Substitutions in a nanobody against a clostridial 8-oxo-dGTP diphosphatase

A phenylalanine on one of the target's strands lay in the middle of this site, with a glutamate on a neighboring strand to one side and a helix carrying an arginine to the other. The target was an 8-oxo-dGTP diphosphatase from Clostridia, and the binder was a nanobody. Every structure and outcome here came from computer prediction, and none was measured at the bench.

Target sequence: MKKEVFVSAGLIFENGKVFATRRGACKYPYVAHKYEFPGGKIERGESAQDCVKRELKEELDMDVKVGSLFAVERFEYPDFIINLSVYECERLSDFTLKEHEECAFFSPSELNESEFAPADKEILATIKRVFGE

Starting nanobody: QVQLQESGGGLVQAGGSLRLSCAASGSNTSISAAGWYRQAPGKEREFVAGILSNGNSRYADSVKGRFTISRDNDTVYLQMNSLKPEDTAVYYCAALVLRFGAGVYTDDYWGQGTQVTVSS

Structure prediction before any mutation:
């Protein structure tokens, strides 16, 4: 049976644009060098909301106010199943890349689904639909 | 089953105002994000406005300053002021809906549309 992981991520939407980060090298080639919504694995005894707050601070030195659940997605990768929960987040500070190879704020028309991690594609399609081009 | 229902369309003179509403039916649901689209005869459906649960919103350039998207927990609104004949279209609500049950699920929905006709 495939390992299941539980991940919490942040949707930061500012001035009509969505924040995303690009992963560097990692052991899974299908997500290496892909854009994603920043976040990470939920730790034992941690809420999904606390997880996204912690991960954004660790990965980006970014303080956020965690808002409502935006979307959930269950996606099967070759080596594991990801259970992704995405929360709306309000950025409260400047930030610095600490782990990702790059980041950007994208307008909906700039979102290229082929450059995003597969698990994020449905969420991306929804953002483009709700916020147009 | 979740359904989106638009209301508030109708006939109005140029320069007038209308307020559209979009509500999701179904128990244990909430709208996480929503938007309005419109389609005039012979044209492609186009984006009008969108809103997140935190109130962050975006507008097409053609409606900025005239239209306002807003929401409460269960209903999304589009206030349309200074209407022009070019705004004549069927207006569709689109929403990302969270469904709460044994687990949590997210699905996209479209309404059936409401006609807005602006006479010159």
């Amino acid at each position: 049976m495939k390992k299941e992981v539980f991940v919490s991520a942040g949707l930061i939407f500012e001035n009509g644009k969505v924040f995303a980060t690009r992963r560097g090298a990692c052991k899974y080639p299908y997500v290496a060098h892909k854009y994603e919504f920043p976040g990470g694995k939920i730790e034992r005894g941690e809420s999904a909301q606390d997880c996204v707050k912690r991960e954004l601070k660790e990965e980006l030195d970014m303080d956020v106010k965690v808002g409502s659940l935006f979307a959930v997605e269950r996606f099967e990768y070759p080596d594991f199943i990801i259970n992704l929960s995405v929360y709306e987040c309000e950025r409260l500070s400047d930030f610095t890349l600490k782990e990702h190879e790059e980041c950007a704020f994208f307008s909906p028309s700039e979102l290229n689904e082929s450059e995003f991690a597969p698990a994020d594609k449905e969420i991306l399609a929804t953002i483009k639909r709700v916020f147009g081009e | 089953q979740v359904q989106l229902q638009e209301s508030g369309g109708g006939l109005v003179q140029a320069g007038g105002s209308l307020r559209l509403s979009c509500a999701a039916s179904g128990s244990n649901t909430s709208i996480s994000a929503a938007g309005w689209y419109r389609q005039a005869p012979g044209k492609e459906r186009e984006f009008v406005a969108g809103i997140l649960s935190n109130g962050n919103s975006r507008y097409a350039d053609s409606v900025k300053g005239r239209f306002t998207i807003s929401r409460d927990n269960d209903t999304v609104y589009l206030q349309m002021n200074s209407l022009k004949p070019e705004d004549t279209a069927v207006y569709y609500c689109a929403a990302l809906v969270l469904r709460f049950g044994a687990g949590v699920y997210t699905d996209d929905y479209w309404g059936q549309g409401t006609q807005v006709t602006v006479s010159s």

Numbering runs sequentially along each chain and follows no antibody scheme. In the starting model, the binder's CDR1 residues S32 and A33 rested on that phenylalanine, target F70. CDR2 met the glutamate, target E88, along with F13 and F131. CDR3 ran along target L69 to V72 and reached T126 and the arginine, R129, which the binder's framework also touched. Each round was built on the running best and compared with it.

1. G50P/N54D made a far poorer predicted binder. In CDR2, proline pressed on target V130 and F131, which glycine had only grazed, while binder R58 lost its packing against target P108 and F131. N54 had hydrogen bonded to target E88 through both backbone and side chain. Aspartate lost those bonds and put a negative charge beside the glutamate. Repulsion was a plausible cause, but its effect could not be separated from that of the rigid proline.

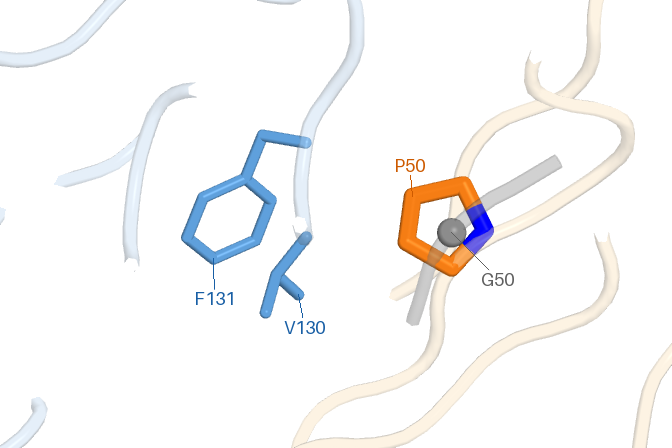
G50P with target V130 and F131, showing the old side chain in gray, the new one in orange and target residues in blue. Each close-up shows one of several predicted models, with close polar atoms joined by dashes; a bond that most other predictions lack is treated as absent in the text.

2. With L52Y, computed binding went down sharply. This CDR2 leucine had nestled among target F13, F70, F131 and E88, and with tyrosine the model could no longer place the nanobody reliably. Aromatic neighbors might seem to invite another ring, but the space probably suited a smaller side chain with no hydroxyl to bury.

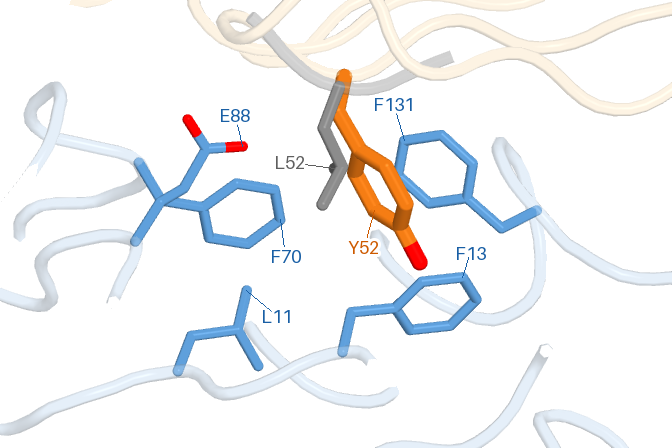
L52Y with target L11, F13, F70, E88 and F131.

3. A34L/S53G greatly reduced predicted binding. A34 in CDR1 had made only glancing contact with target V130, while S53 in CDR2 had hydrogen bonded to target E88 through its backbone and hydroxyl. The variant gave no trustworthy pose. Either crowding from the leucine or loss of the hydroxyl could have been responsible, and this round alone could not tell them apart.

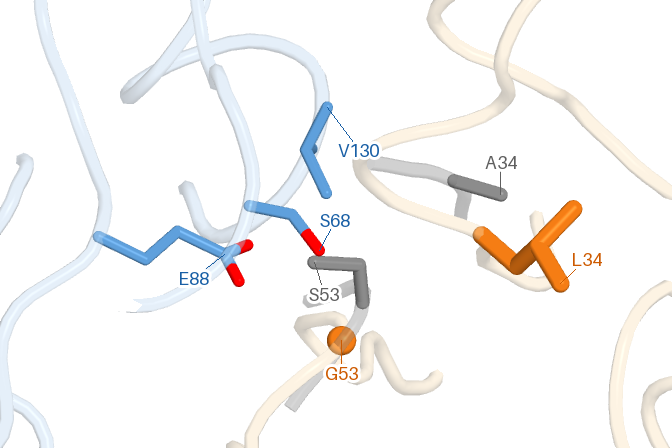
S53G and A34L with target S68, E88 and V130.

4. Y105T left predicted binding essentially unchanged. Tyrosine and threonine alike only brushed target V72 from this CDR3 position, so the ring apparently contributed little to the interface. The starting design remained the running best.

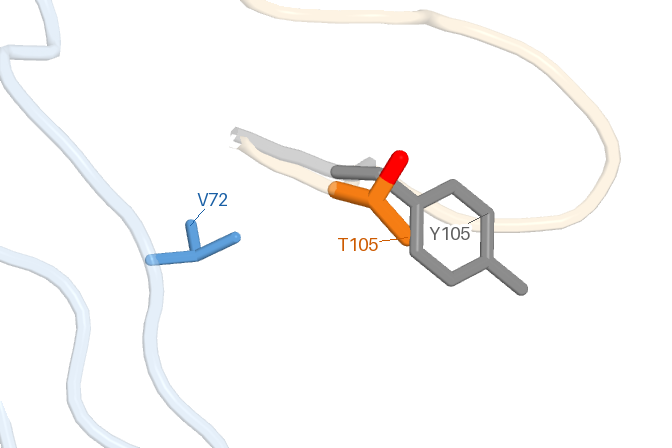
Y105T with target V72.

5. T106L gave a poorer predicted binder. The CDR3 threonine had leaned on target A71 and hydrogen bonded to the backbone of V72. Leucine kept the A71 contact but had no hydroxyl for the bond, and binder D108 also lost its hydrogen bond to target T126. Backbone groups on an exposed strand favor polar partners, which probably made a purely hydrophobic side chain a poor trade.

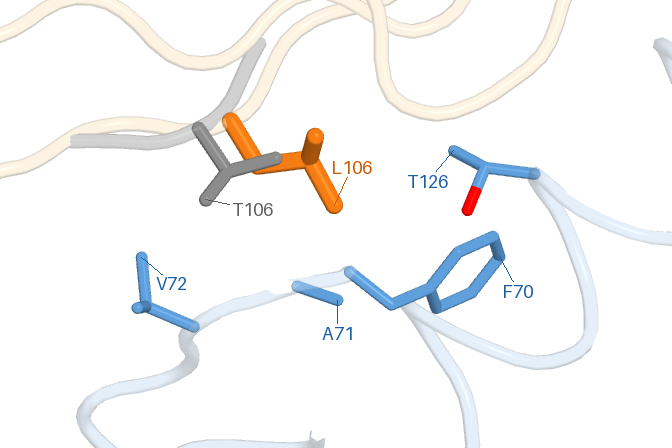
T106L with target F70, A71, V72 and T126.

6. After F100Y, computed binding stayed about level. F100 in CDR3 had no consistent contact with the target, and tyrosine only skimmed target L69. The position seemed too peripheral for an added hydroxyl to matter, and the substitution was not kept.

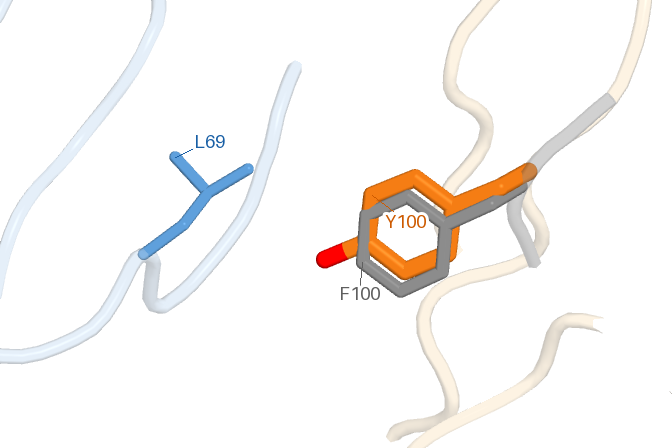
F100Y with target L69.

7. A34I cut predicted binding severely. Where alanine had lightly touched target V130, isoleucine left the model without a dependable pose. A branched side chain at 34 was therefore enough to do this alone, which cast suspicion on A34L in round 3. Slight contact with the target did not imply spare room, perhaps because the alanine was confined within the nanobody's own fold.

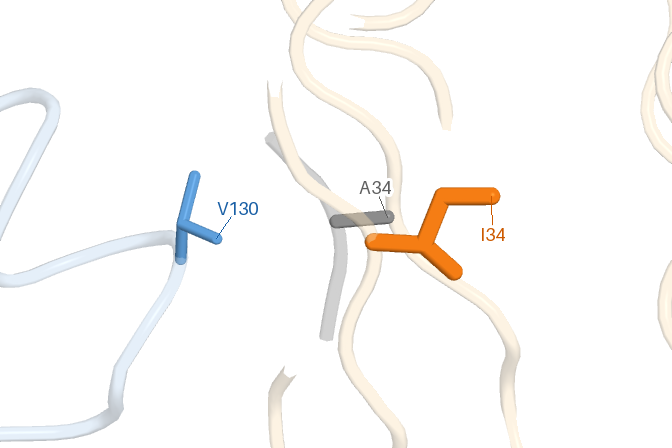
A34I with target V130.

8. S30R/L96K improved predicted binding and became the running best. In CDR1, S30 had made no lasting contact, and arginine just reached target L69. In CDR3, L96 had lain against target F70 and T126, whereas lysine lay against A71 and T126 and hydrogen bonded to the latter. Its long aliphatic stem and polar tip may have suited this partly polar spot. The gain came although binder L52 lost its packing on target F70, and R58 on target P108. Neither substitution was tried alone, so the credit belonged to the pair.

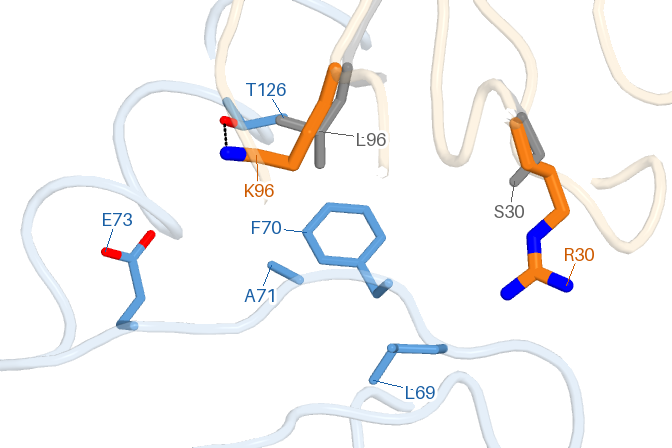
L96K and S30R with target L69, F70, A71, E73 and T126.

9. With G50Y, the nanobody was a much poorer predicted binder. Glycine had scarcely met target V130 and F131, while tyrosine settled against F13 and F131. Binder A33 and Y37 picked up contacts too, but R58 lost both its packing on target F131 and its hydrogen bond to that residue's backbone. Proline in round 1 had also been accompanied by lost R58 packing, suggesting that a side chain at 50 disturbed the fit around the end of the target helix.

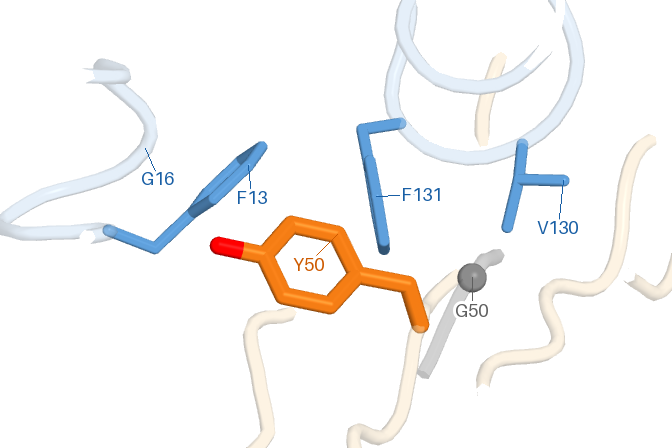
G50Y with target F13, G16, V130 and F131.

10. Computed binding went down with L98F. The CDR3 leucine had rested on target L69 alone, and phenylalanine spread across L69, F70, A71 and V72. Meanwhile, binder S32 lost its packing on F70, and T106 lost both its A71 contact and its hydrogen bond to the V72 backbone. The ring appeared to win its extra surface by displacing neighbors that were more useful.

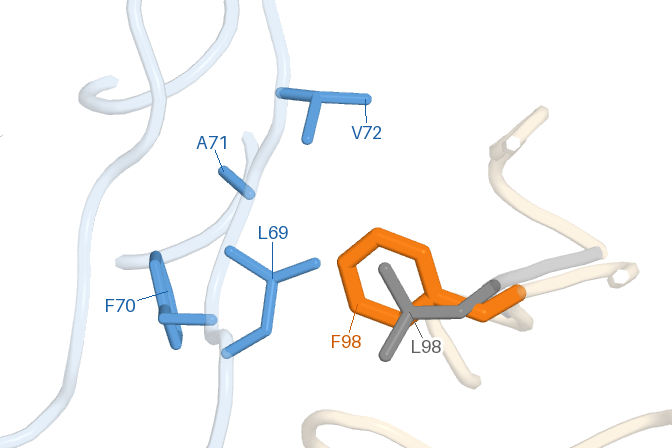
L98F with target L69, F70, A71 and V72.

11. L52D/T106L reduced predicted binding by a wide margin. In the running best, L52 had sat against target F13 and F131, and T106 against A71 and V72, with its backbone-directed hydrogen bond intact. No credible pose emerged for the variant. T106L had already been unfavorable alone, and a carboxylate among phenylalanines and near target E88 probably added to the cost, though L52D was never isolated.

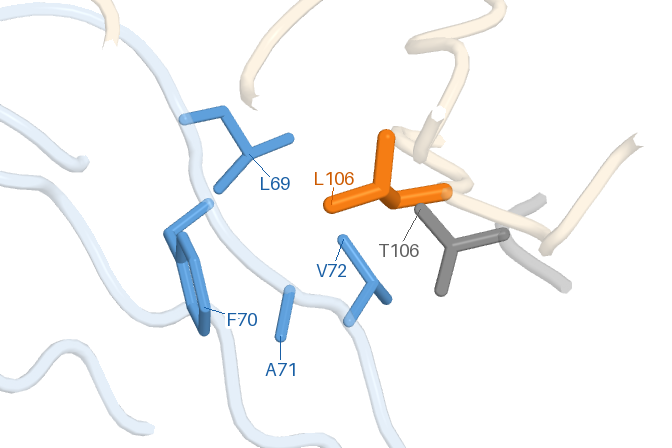
T106L with target L69, F70, A71 and V72.

12. S53G/A94G made no clear difference to predicted binding and was not carried forward. Glycine at 53 gave up the side-chain hydrogen bond to target E88 but kept the backbone one. At the base of CDR3, A94 had packed against target R129, which glycine hardly reached. Both side chains seemed dispensable, again pointing to A34L as the likelier problem in round 3.

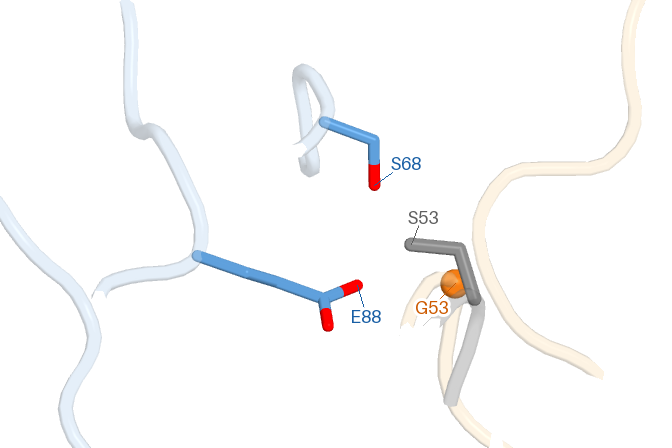
S53G with target S68 and E88.

13. N54L made a better predicted binder and took over as the running best. Leucine gave up asparagine's side-chain hydrogen bond to target E88, retained the backbone bond, and extended the packing from E88 to C89. The added nonpolar contact apparently outweighed an exposed polar bond for which water could compete. Unlike the aspartate of round 1, leucine also brought no charge to the glutamate.

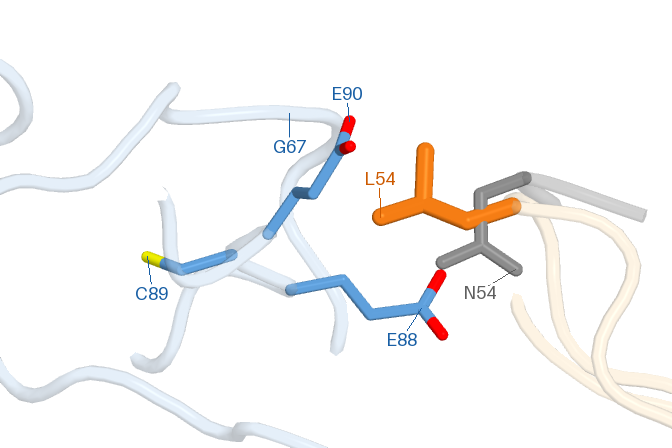
N54L with target G67, E88, C89 and E90.

14. For A33M/S53D, computed binding fell steeply. A33 had by now been only lightly touching target F70, T126 and V130, and methionine pushed in against these as well as F13, I127 and F131. Aspartate at 53 kept the backbone bond to target E88 and gained packing and a hydrogen bond with S68, but replaced serine's hydroxyl bond to E88 with a like charge. Repulsion, overfilling at 33 or both could have outweighed the new contacts.

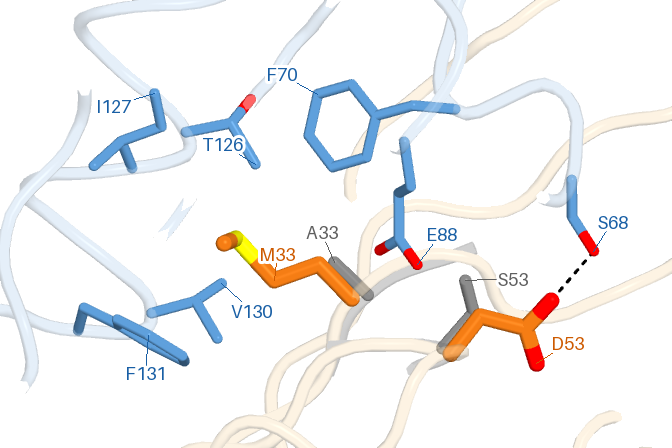
A33M and S53D with target S68, F70, E88, T126, I127, V130 and F131.

15. Predicted binding held steady with S53V. Valine lost the hydroxyl bond to target E88, kept the backbone bond and added a nonpolar contact with target S68. Together with round 12, this suggested that the main chain did the important work at 53. Serine stayed in the running best.

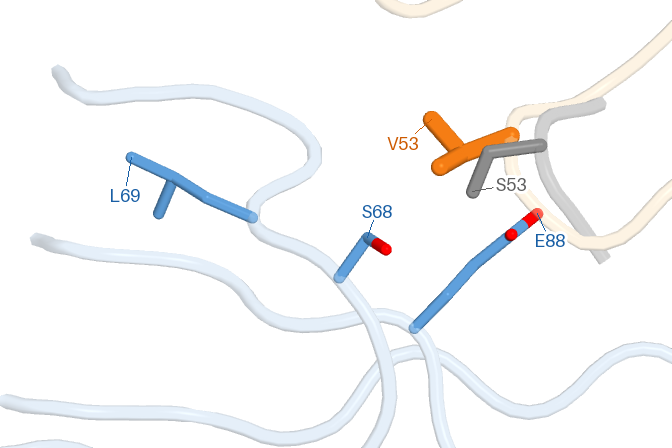
S53V with target S68, L69 and E88.

16. D108S produced a predicted binder of about the same quality, and it was not kept. The CDR3 aspartate had hydrogen bonded to target T126 and formed a salt bridge and packing contact with R129, but it also sat near the negative E122. Serine made only a hydrogen bond to R129, and binder K96 lost contact with target A71. Relief from the repulsion may have offset these losses.

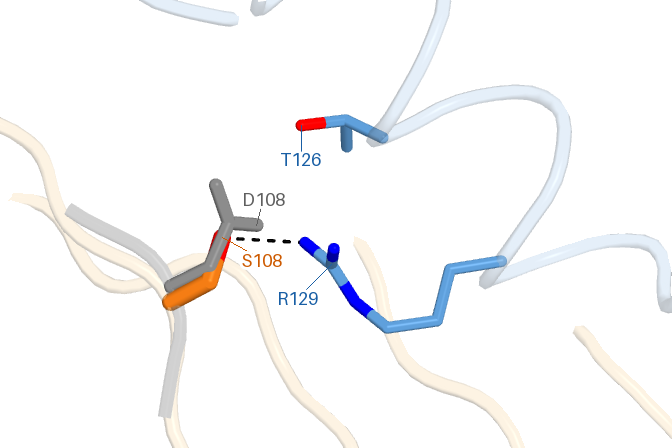
D108S with target T126 and R129.

17. With T106S, computed binding went up, giving a new running best. Serine preserved the hydrogen bond to the backbone of target V72 while shedding threonine's packing against A71 and V72. Set beside T106L, this suggested that the hydroxyl mattered more than bulk. The contacts did not explain the gain itself, though losing the methyl group may have eased the fit.

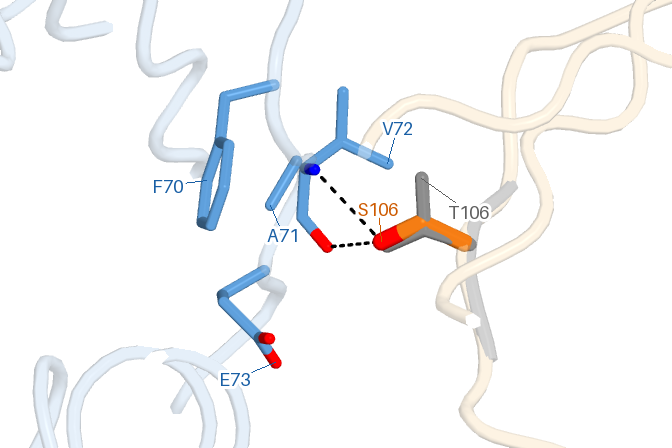
T106S with target F70, A71, V72 and E73.

The best design overall carried S30R/N54L/L96K/T106S and was a far better predicted binder than the start, with a confidently modelled interface. In that model, binder R30 hydrogen bonded to the backbone of target L69, and R58 formed a salt bridge with target E133.

Final nanobody: QVQLQESGGGLVQAGGSLRLSCAASGSNTRISAAGWYRQAPGKEREFVAGILSLGNSRYADSVKGRFTISRDNDTVYLQMNSLKPEDTAVYYCAAKVLRFGAGVYSDDYWGQGTQVTVSS

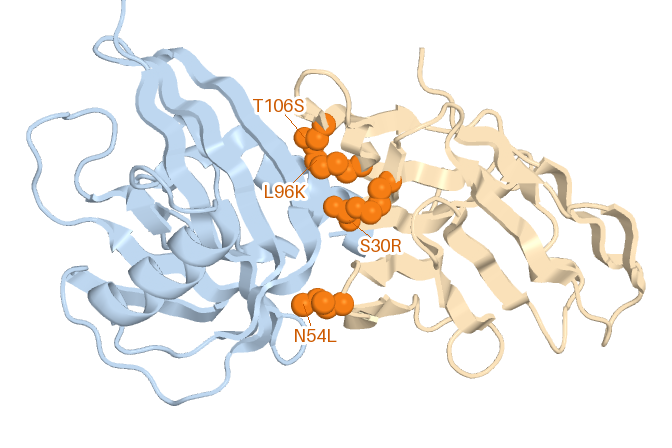
The whole final complex, with the target in pale blue, the binder in pale orange and the side chains that differ from the start as orange spheres.

Along the target's L69 to V72 strand, the predictions favored polar groups that met the backbone: binder R30, S32 and a small hydroxyl-bearing residue at 106, with leucine preferred to phenylalanine at 98. Arginine at 30 and lysine at 96, beside target T126, were favored as a pair. Against target F13 and F131, they favored leucine at 52 and glycine at 50, with R58 holding F131. At target E88, they favored backbone hydrogen bonds from 53 and 54, a small neutral residue at 53 and leucine at 54. Binder Y37 and W110 flanked target R129 but were never varied, while the salt bridge from 108 was replaceable, as were the side chains tested at 94, 100 and 105.

The predictions argued against added bulk at 34, 50, 52 and 98, and against losing the hydroxyl at 106. Methionine at 33 and aspartate at 52, 53 or 54 also looked worth avoiding, although each appeared only alongside another substitution. Overall, the modelled interface favored modest side chains that preserved its backbone hydrogen bonds over large ones that simply touched more of the target.